User: What chemical problem does this site on the nucleoside 2-deoxyribosyltransferase of Candidatus Beckwithbacteria pose for a minibinder?

Target: MKIHFMADLQGDQENYKRIINCIRKLGHTVITEHAAVRKYEDVKKETLEETQVYVKKMQNWLQQADIVVVETTTAGISIGFEIALALQYGKQVITIYKPNLENKAYVICGVDIERLQVVTYNDDNLEASLRLALGYAQEQVKTRFTMILSPDINAYLNQISRRGSNRSEYIRHLIRQDMKKKRQK

Starting binder: MREYTPEQQRRFDRFVLILYRVVKDFDDLPDRDYPEGARFFAEWLERAARGDLDLTPEELYEALRR

Modelled complex:
């Protein structure tokens, strides 16, 4: 799988290198590792033009990635924005953190929270935690369903989209509700 | 995002740039909680993706800076 790695530049960059190496050891391609080497002070000095170039690169990396891994132990608002953007692109997002800090992150508006995993780790269980989280995310990425819609169903789903609702989320919601009913019988 | 016209895509990309500039301007705010950041920007990104924003990207930047 192609992995985009994100983390707070003011965090433990040597730990980020360990995480990236672990993801590669598990058989994935890490397409971005700039969070492990890029300096916060250099980002702070960027011109408007340099910022525009970075934003375009970030969008391209998110579009290429299958899965996004985020180290959130010291994450602030900027990482929150990048998580929201990754979820807007429909990516599987794994947030990992050392357990002394964070509550779960939820992105409410129009986003399927099942694409977001919140995972704790420590130095002893990093590989096991990543193997499990990446395994789950990889299964979600590979699962696709295509169906031919009758004209009446297609028209109704288009109407849902015009109201600003996500058609896929609507369909998933209906299926989940039916699954609850079948399980109770 | 997949089915945007080129014009819709350019408008969305403009909003992403503007939102990122806001983020950089406010990265030092006392409430540096990434879940709050994710929640706040998800709403704006979804509206930008649908084309539901009444504001130009520049107007949004000025409104959010306050």
């Amino acid at each position: 799988m192609k992995i985009h790695f994100m983390a707070d530049l003011q965090g433990d960059q040597e730990n980020y290198k360990r995480i990236i190496n672990c993801i590669r050891k598990l058989g994935h391609t890490v397409i971005t590792e700039h969070a492990a080497v890029r300096k916060y002070e250099d980002v702070k000095k960027e011109t408007l033009e340099e910022t525009q170039v970075y934003v375009k690169k970030m969008q391209n990396w998110l579009q290429q990635a299958d899965i996004v891994v985020v180290e959130t132990t010291t994450a602030g608002i900027s990482i929150g924005f990048e998580i929201a953007l990754a979820l807007q692109y429909g990516k599987q997002v794994i947030t990992i953190y050392k357990p002394n800090l964070e509550n779960k992150a939820y992105v409410i508006c129009g986003v399927d929270i099942e694409r977001l995993q919140v995972v704790t780790y420590n130095d002893d269980n990093l590989e096991a935690s990543l193997r499990l989280a990446l395994g789950y995310a990889q299964e979600q990425v590979k699962t696709r369903f295509t169906m031919i819609l009758s004209p009446d169903i297609n028209a109704y789903l288009n109407q849902i989209s015009r109201r600003g609702s996500n058609r896929s989320e609507y369909i998933r919601h209906l299926i989940r509700q039916d699954m609850k009913k079948k399980r109770q019988k | 995002m997949r089915e945007y016209t080129p014009e819709q895509q350019r408008r969305f990309d403009r909003f992403v740039l503007i939102l990122y500039r806001v983020v950089k301007d406010f990265d030092d705010l006392p409430d540096r909680d990434y879940p709050e950041g994710a929640r706040f920007f998800a709403e704006w990104l979804e509206r930008a993706a649908r084309g539901d924003l009444d504001l130009t990207p520049e107007e949004l930047y000025e409104a959010l800076r306050r």

Expert: The binder must cover a greasy helical surface, including the target's Ile77, Phe81 and Leu85, while satisfying polar neighbours such as Glu46, Gln59 and Gln88. It starts with two helices and their connecting loop against this site. All structures and binding effects here come from computation, not measurement. Each variant edits the best binder so far, called the template.

User: What does L29A/R32E/F41H do? Loop residue Leu29 has no lasting contact, Arg32 grazes the target's Asp8 and Ile77, and Phe41, in the second helix, rests on target Ile77 and Phe81.

Expert: It is predicted to diminish binding, and no reliable pose emerges. Polar histidine may suit that greasy patch poorly, though any of the edits could be responsible.

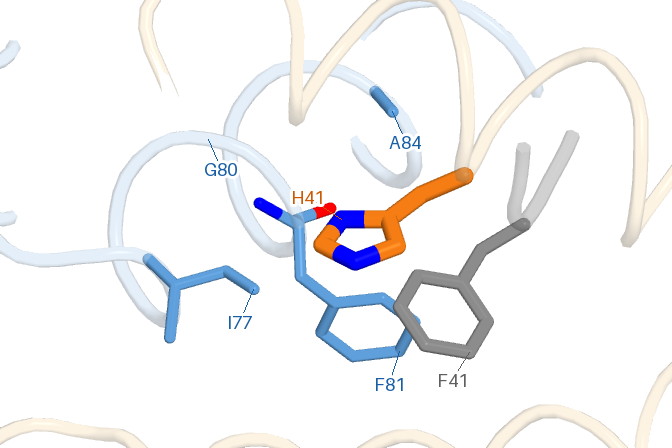
F41H is shown near target Ile77 and Phe81, with the old side chain gray, the new one orange and target residues blue. These views use one predicted model apiece and draw its polar contacts as dashes; a bond that most other predictions lack is treated as absent in the text.

User: And A42I/E46K? In the second helix, Ala42 brushes target Ala84 and Glu46 brushes target Gln88.

Expert: The predicted effect is strongly negative. With the pose uncertain, the branched side chain and the charge reversal are both suspects.

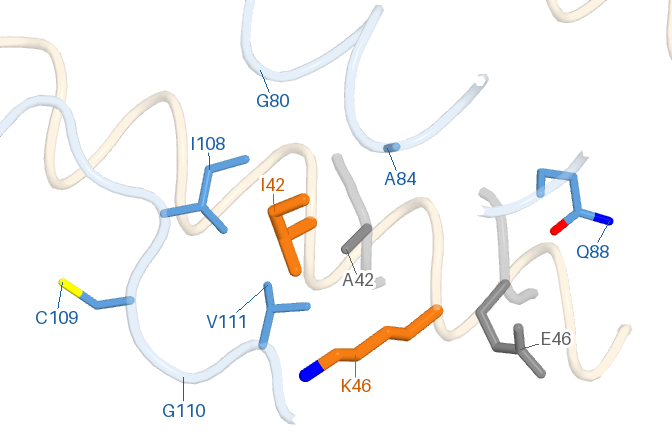
A42I/E46K is shown near target Ala84 and Gln88.

User: L45K/E46A again changes the binder's Glu46, along with Leu45, which lies against target Phe81, Ala84 and Leu85.

Expert: This is expected to be a weaker binder, with no dependable pose. Burying lysine's charge among those nonpolar residues is plausibly costly.

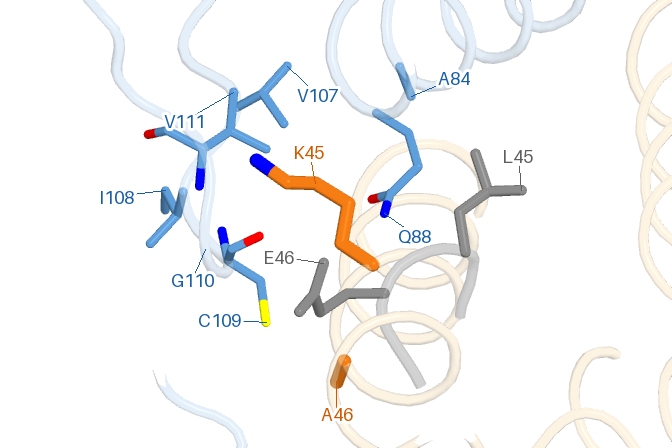
L45K/E46A is laid onto the earlier pose near target Ala84 and Gln88.

User: What about L17R/L29H/R50E? Only Leu17, in the first helix, has steady contacts, with target Gln52 and Val55.

Expert: It is inferior by the score, and its placement is unresolved. Losing leucine's nonpolar cover of target Val55 is one possible cause.

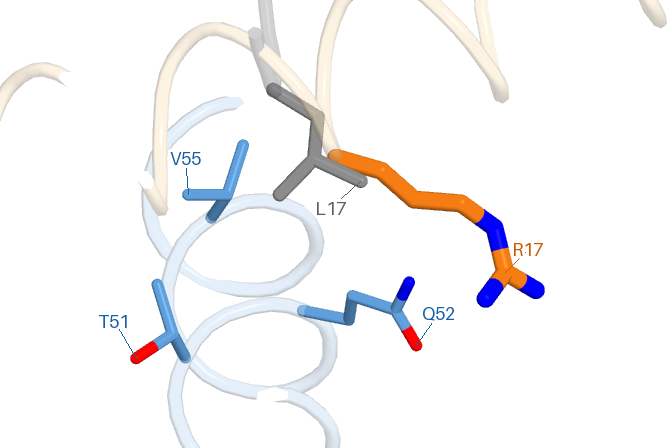
L17R is laid onto the earlier pose near target Gln52 and Val55.

User: L29I/E46K changes two binder residues that make little or no contact.

Expert: The pair is predicted to impair binding and yields no trustworthy pose. The starting contacts don't explain why.

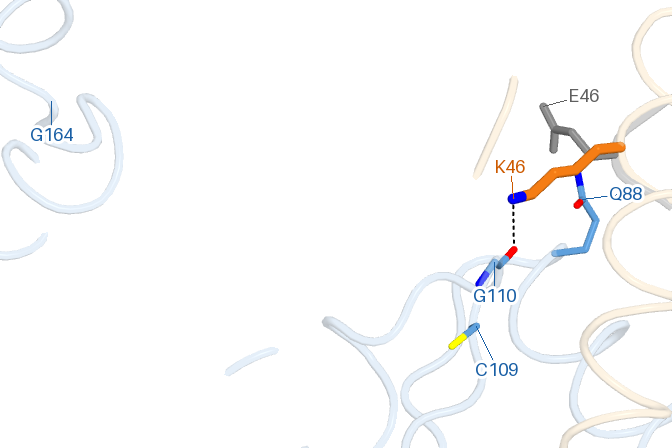
E46K is shown near target Gln88 and Cys109.

User: A38G removes one methyl group from the second helix, where Ala38 sits against target Gly80.

Expert: The predicted effect is negative, and the pose becomes uncertain. The methyl probably fills the space over the target's glycine, and alanine also stabilizes a helix better than glycine does.

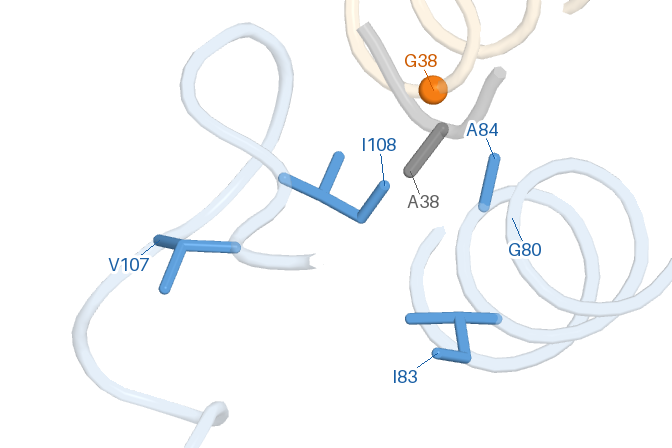
A38G is shown near target Gly80, Ile83 and Ala84.

User: In M1N/P35N, terminal Met1 grazes target Tyr89, and Pro35, early in the second helix, grazes target Tyr106.

Expert: Predicted binding is about unchanged. Asn1 stays peripheral and Asn35 settles against target Tyr106, apparently adding little. The starting design remains the template.

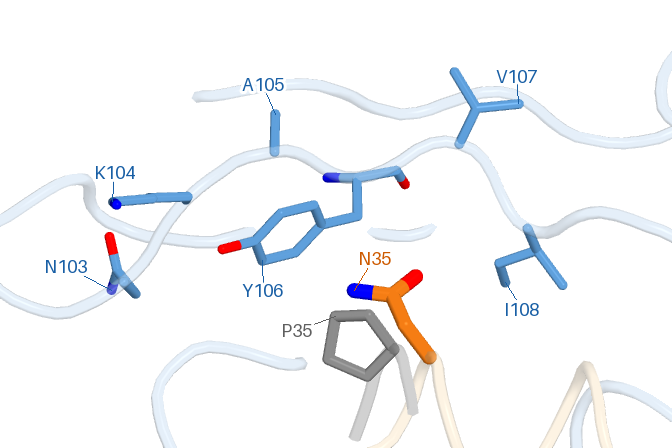
P35N is shown near target Tyr106 and Val107.

User: How does R32M/Y34P/E36D fare? Arg32 skims the target around Asp8 and Ile77, Tyr34 lies on target Thr72, Ala75, Gly76 and Ile83, and Glu36 has no steady partner.

Expert: It is predicted to boost binding and becomes the template. Met32 brushes target Ile77, Pro34 rests on target Gly76, and Asp36 remains free. Proline often suits the start of a helix and may help seat this one, but no edit is isolated.

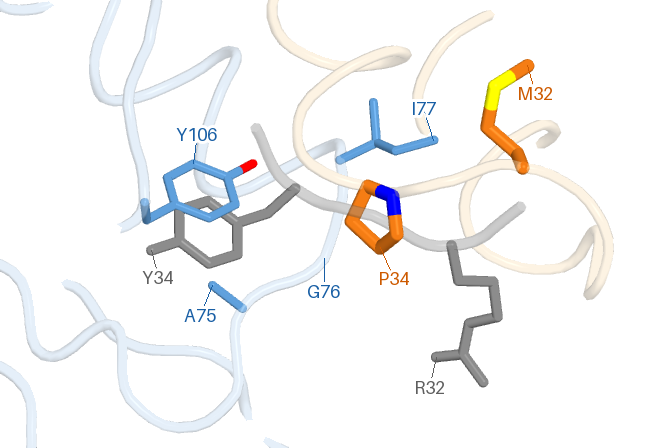
Y34P/R32M is shown near target Gly76 and Ile77, with the old binder laid onto the new pose.

User: D27E/M32F alters the loop, where Asp27 hydrogen-bonds to target Ser78 and the backbone of Ile77 and Ser78, and Met32 grazes target Ile77.

Expert: This variant is inferior by the score. Both new side chains lie against target Ile77, and Glu27 still bonds to target Ser78. However, it loses the backbone bonds and approaches target Asp8, so charge repulsion may contribute.

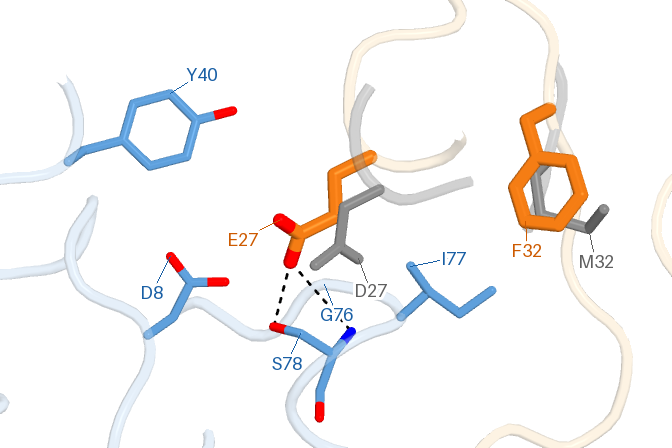
D27E/M32F is shown near target Asp8, Ile77 and Ser78.

User: Consider V16I/D28E/A42R. Val16, in the first helix, contacts target Leu85, Asp28 hydrogen-bonds to target Tyr40, and Ala42 skims target Ala84, Ile108 and Val111.

Expert: It is expected to be a much weaker binder, without a credible pose. All three side chains grow, and the loss cannot be assigned to any one.

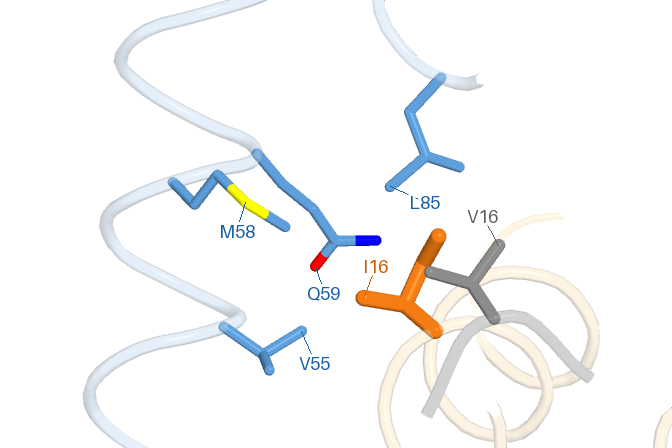
V16I is shown near target Val55, Gln59 and Leu85.

User: What about P35Y alone? Pro35 now rests on target Tyr106.

Expert: The predicted effect is positive, and Tyr35 joins the template. It hydrogen-bonds to target Thr72 and Thr95 and nestles against target Tyr106, Ile108 and Val118. Tyrosine seems to supply both a ring for the nonpolar surface and a hydroxyl reaching the threonines, a combination that proline and asparagine lack.

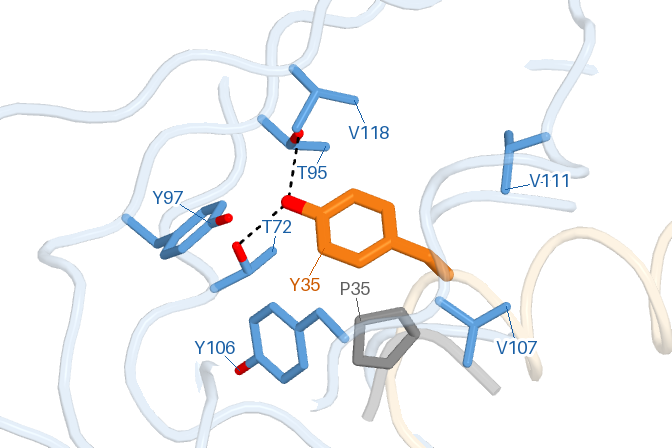
P35Y is shown near target Thr72, Thr95 and Tyr106, with the old binder laid onto the new pose.

User: In D33S/F40L, loop residue Asp33 touches target Tyr106 and hydrogen-bonds to the backbone of target Val107, while Phe40 has no regular partner.

Expert: The pair is predicted to improve binding and is carried forward. Ser33 keeps the ring contact but loses the hydrogen bond, and Leu40 stays off the interface, so the contacts offer no clear explanation.

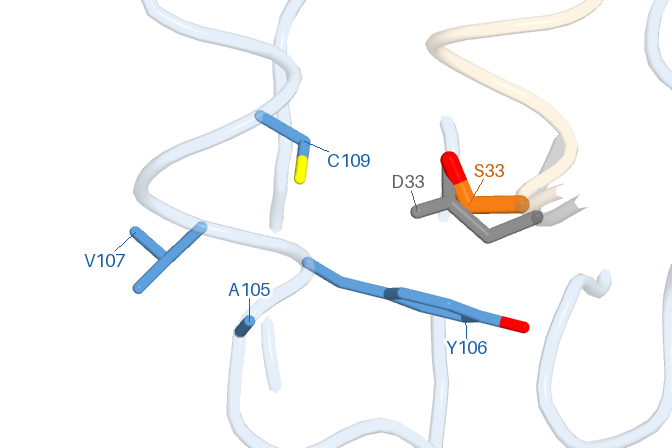
D33S is shown near target Tyr106 and Val107.

User: And F12I/P30Y? Phe12, in the first helix, covers target Leu85 and Gln88, and Pro30, in the loop, meets target Ile77.

Expert: These edits are predicted to diminish binding. Ile12 reaches only target Gln88, and Tyr30 finds no stable partner. Reduced nonpolar coverage is a likely reason, though the binder's Asp27 also loses a salt bridge to target Lys44.

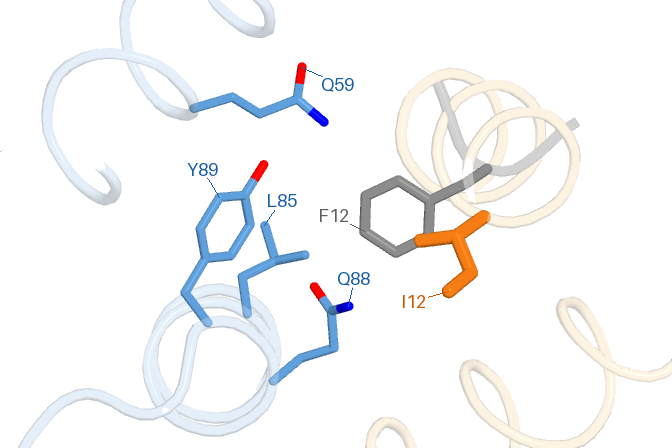
F12I is shown near target Leu85, Gln88 and Tyr89.

User: Y20F/R39E edits both helices. Tyr20 lies on target Thr51, Tyr54, Val55 and Phe81, while Arg39 bonds to the backbone of target Cys109 and touches Ile113.

Expert: The score is about level, so the template stays. Phe20 contacts target Val55, Met58 and Phe81, and Glu39 lies against target Cys109 and Gly110. The hydroxyl and the arginine's bond look dispensable, unless the effects cancel.

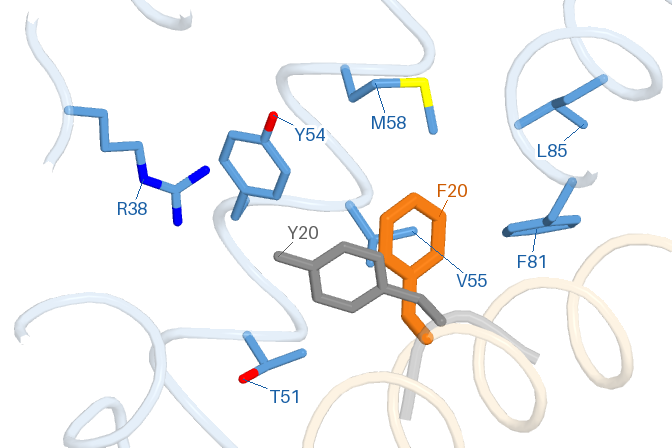
Y20F is shown near target Val55, Met58 and Phe81.

User: What of V16Y/F26W/F41I? Val16 contacts target Gln59 and Leu85, Phe26 grazes target Lys44, and Phe41 covers target Ile77 and Phe81.

Expert: Little change in binding is predicted, and the edits are not kept. Tyr16 spreads over target Val55, Met58 and Leu62 and hydrogen-bonds to target Glu82. Trp26 has no lasting contact, and Ile41 retains only target Phe81, so gains and losses may balance.

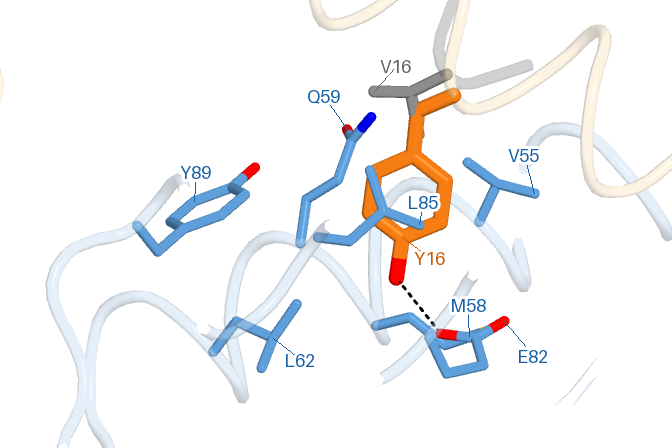
V16Y is shown near target Met58, Leu62 and Glu82.

User: In A42R/L45M, Ala42 lightly brushes target Ala84, and Leu45 now rests on that residue alone.

Expert: This variant is superior by the score and becomes the template. Arg42 lies along target Ala84 and Leu87 and hydrogen-bonds to Gln88, despite the target's positively charged Arg115 nearby. Met45 reaches target Phe81, Ala84, Leu85 and Gln88. Together the long, flexible side chains probably cover this helix more fully. A42R also appeared in a poor variant, so its context seems to matter.

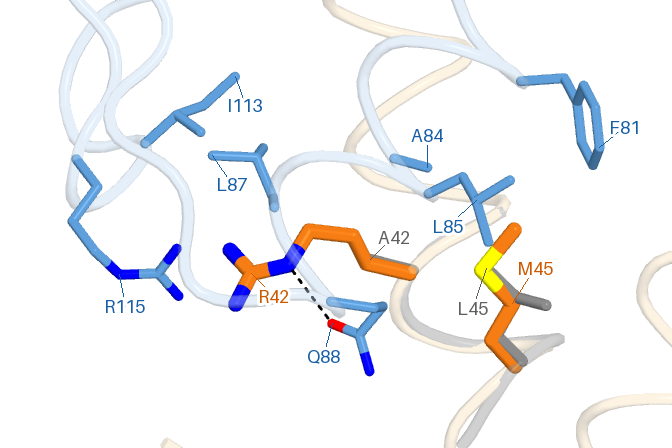
A42R/L45M is shown near target Phe81, Ala84, Gln88 and Arg115.

User: V16A shrinks a side chain that sits on target Phe81 and Leu85.

Expert: The predicted effect is neutral, leaving the template as it is. Ala16 only skims those residues and target Gln59, suggesting that valine's packing here contributes little.

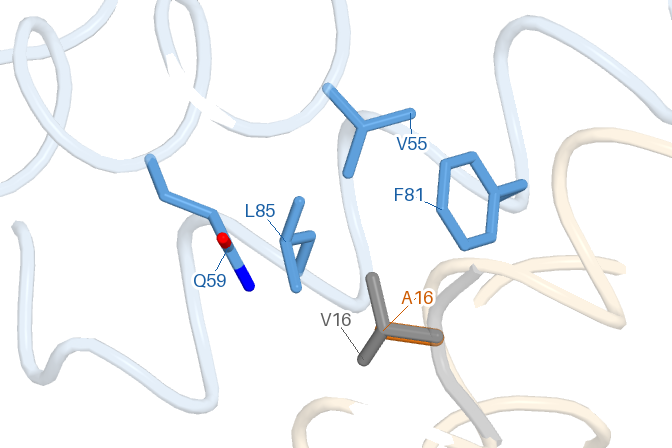
V16A is shown near target Gln59, Phe81 and Leu85.

User: And P30V/R39A? Pro30 currently lacks a steady contact, while Arg39 still engages the target's Cys109 backbone and Ile113.

Expert: It is expected to bind about as well, and is not adopted. Val30 meets target Ile77 while Ala39 loses its partners, again suggesting that the binder's Arg39 is replaceable.

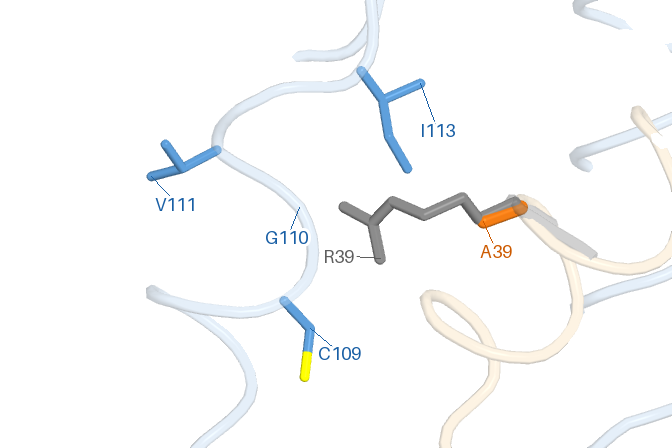
R39A is shown near target Cys109 and Ile113.

User: Which design is best overall?

Expert: The one carrying R32M/D33S/Y34P/P35Y/E36D/F40L/A42R/L45M. It is predicted to bind far better than the start, with a confidently modelled interface.

Final binder: MREYTPEQQRRFDRFVLILYRVVKDFDDLPDMSPYDGARLFREWMERAARGDLDLTPEELYEALRR

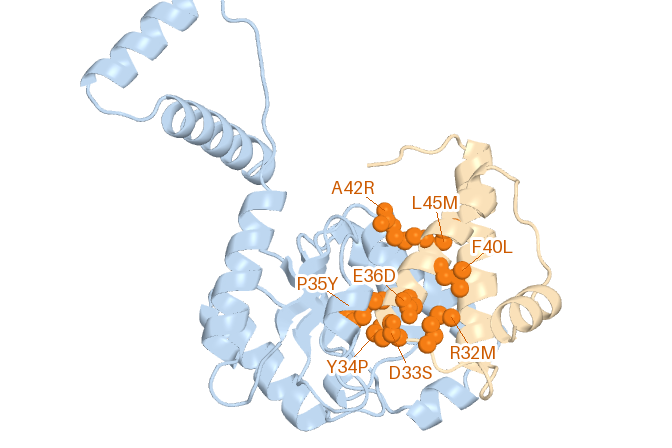
The whole final complex shows the target in pale blue, the binder in pale orange and the changed side chains as orange spheres.

User: So what does this target want from a binder?

Expert: The predictions favor nonpolar coverage of the target helix around Phe81, Ala84 and Leu85, with hydrogen bonds at the edges. On the binder's first helix, Phe12, Leu17 and an aromatic ring at 20 supply the packing. On the second, they favor Ala38 over target Gly80, a hydrophobic residue at 41, and Arg42 paired with Met45 toward target Gln88. The clearest single gain is Tyr35, bonding to target Thr72 and Thr95 in a design that already has Pro34. Binder positions 16 and 39 appear tolerant.

The predictions disfavor glycine at binder position 38. With less certainty, because these edits came in groups, they argue against charge at 17 or 45, histidine at 41, isoleucine at 12 or 42, lysine at 46, and a longer acid at 27 that approaches the target's Asp8.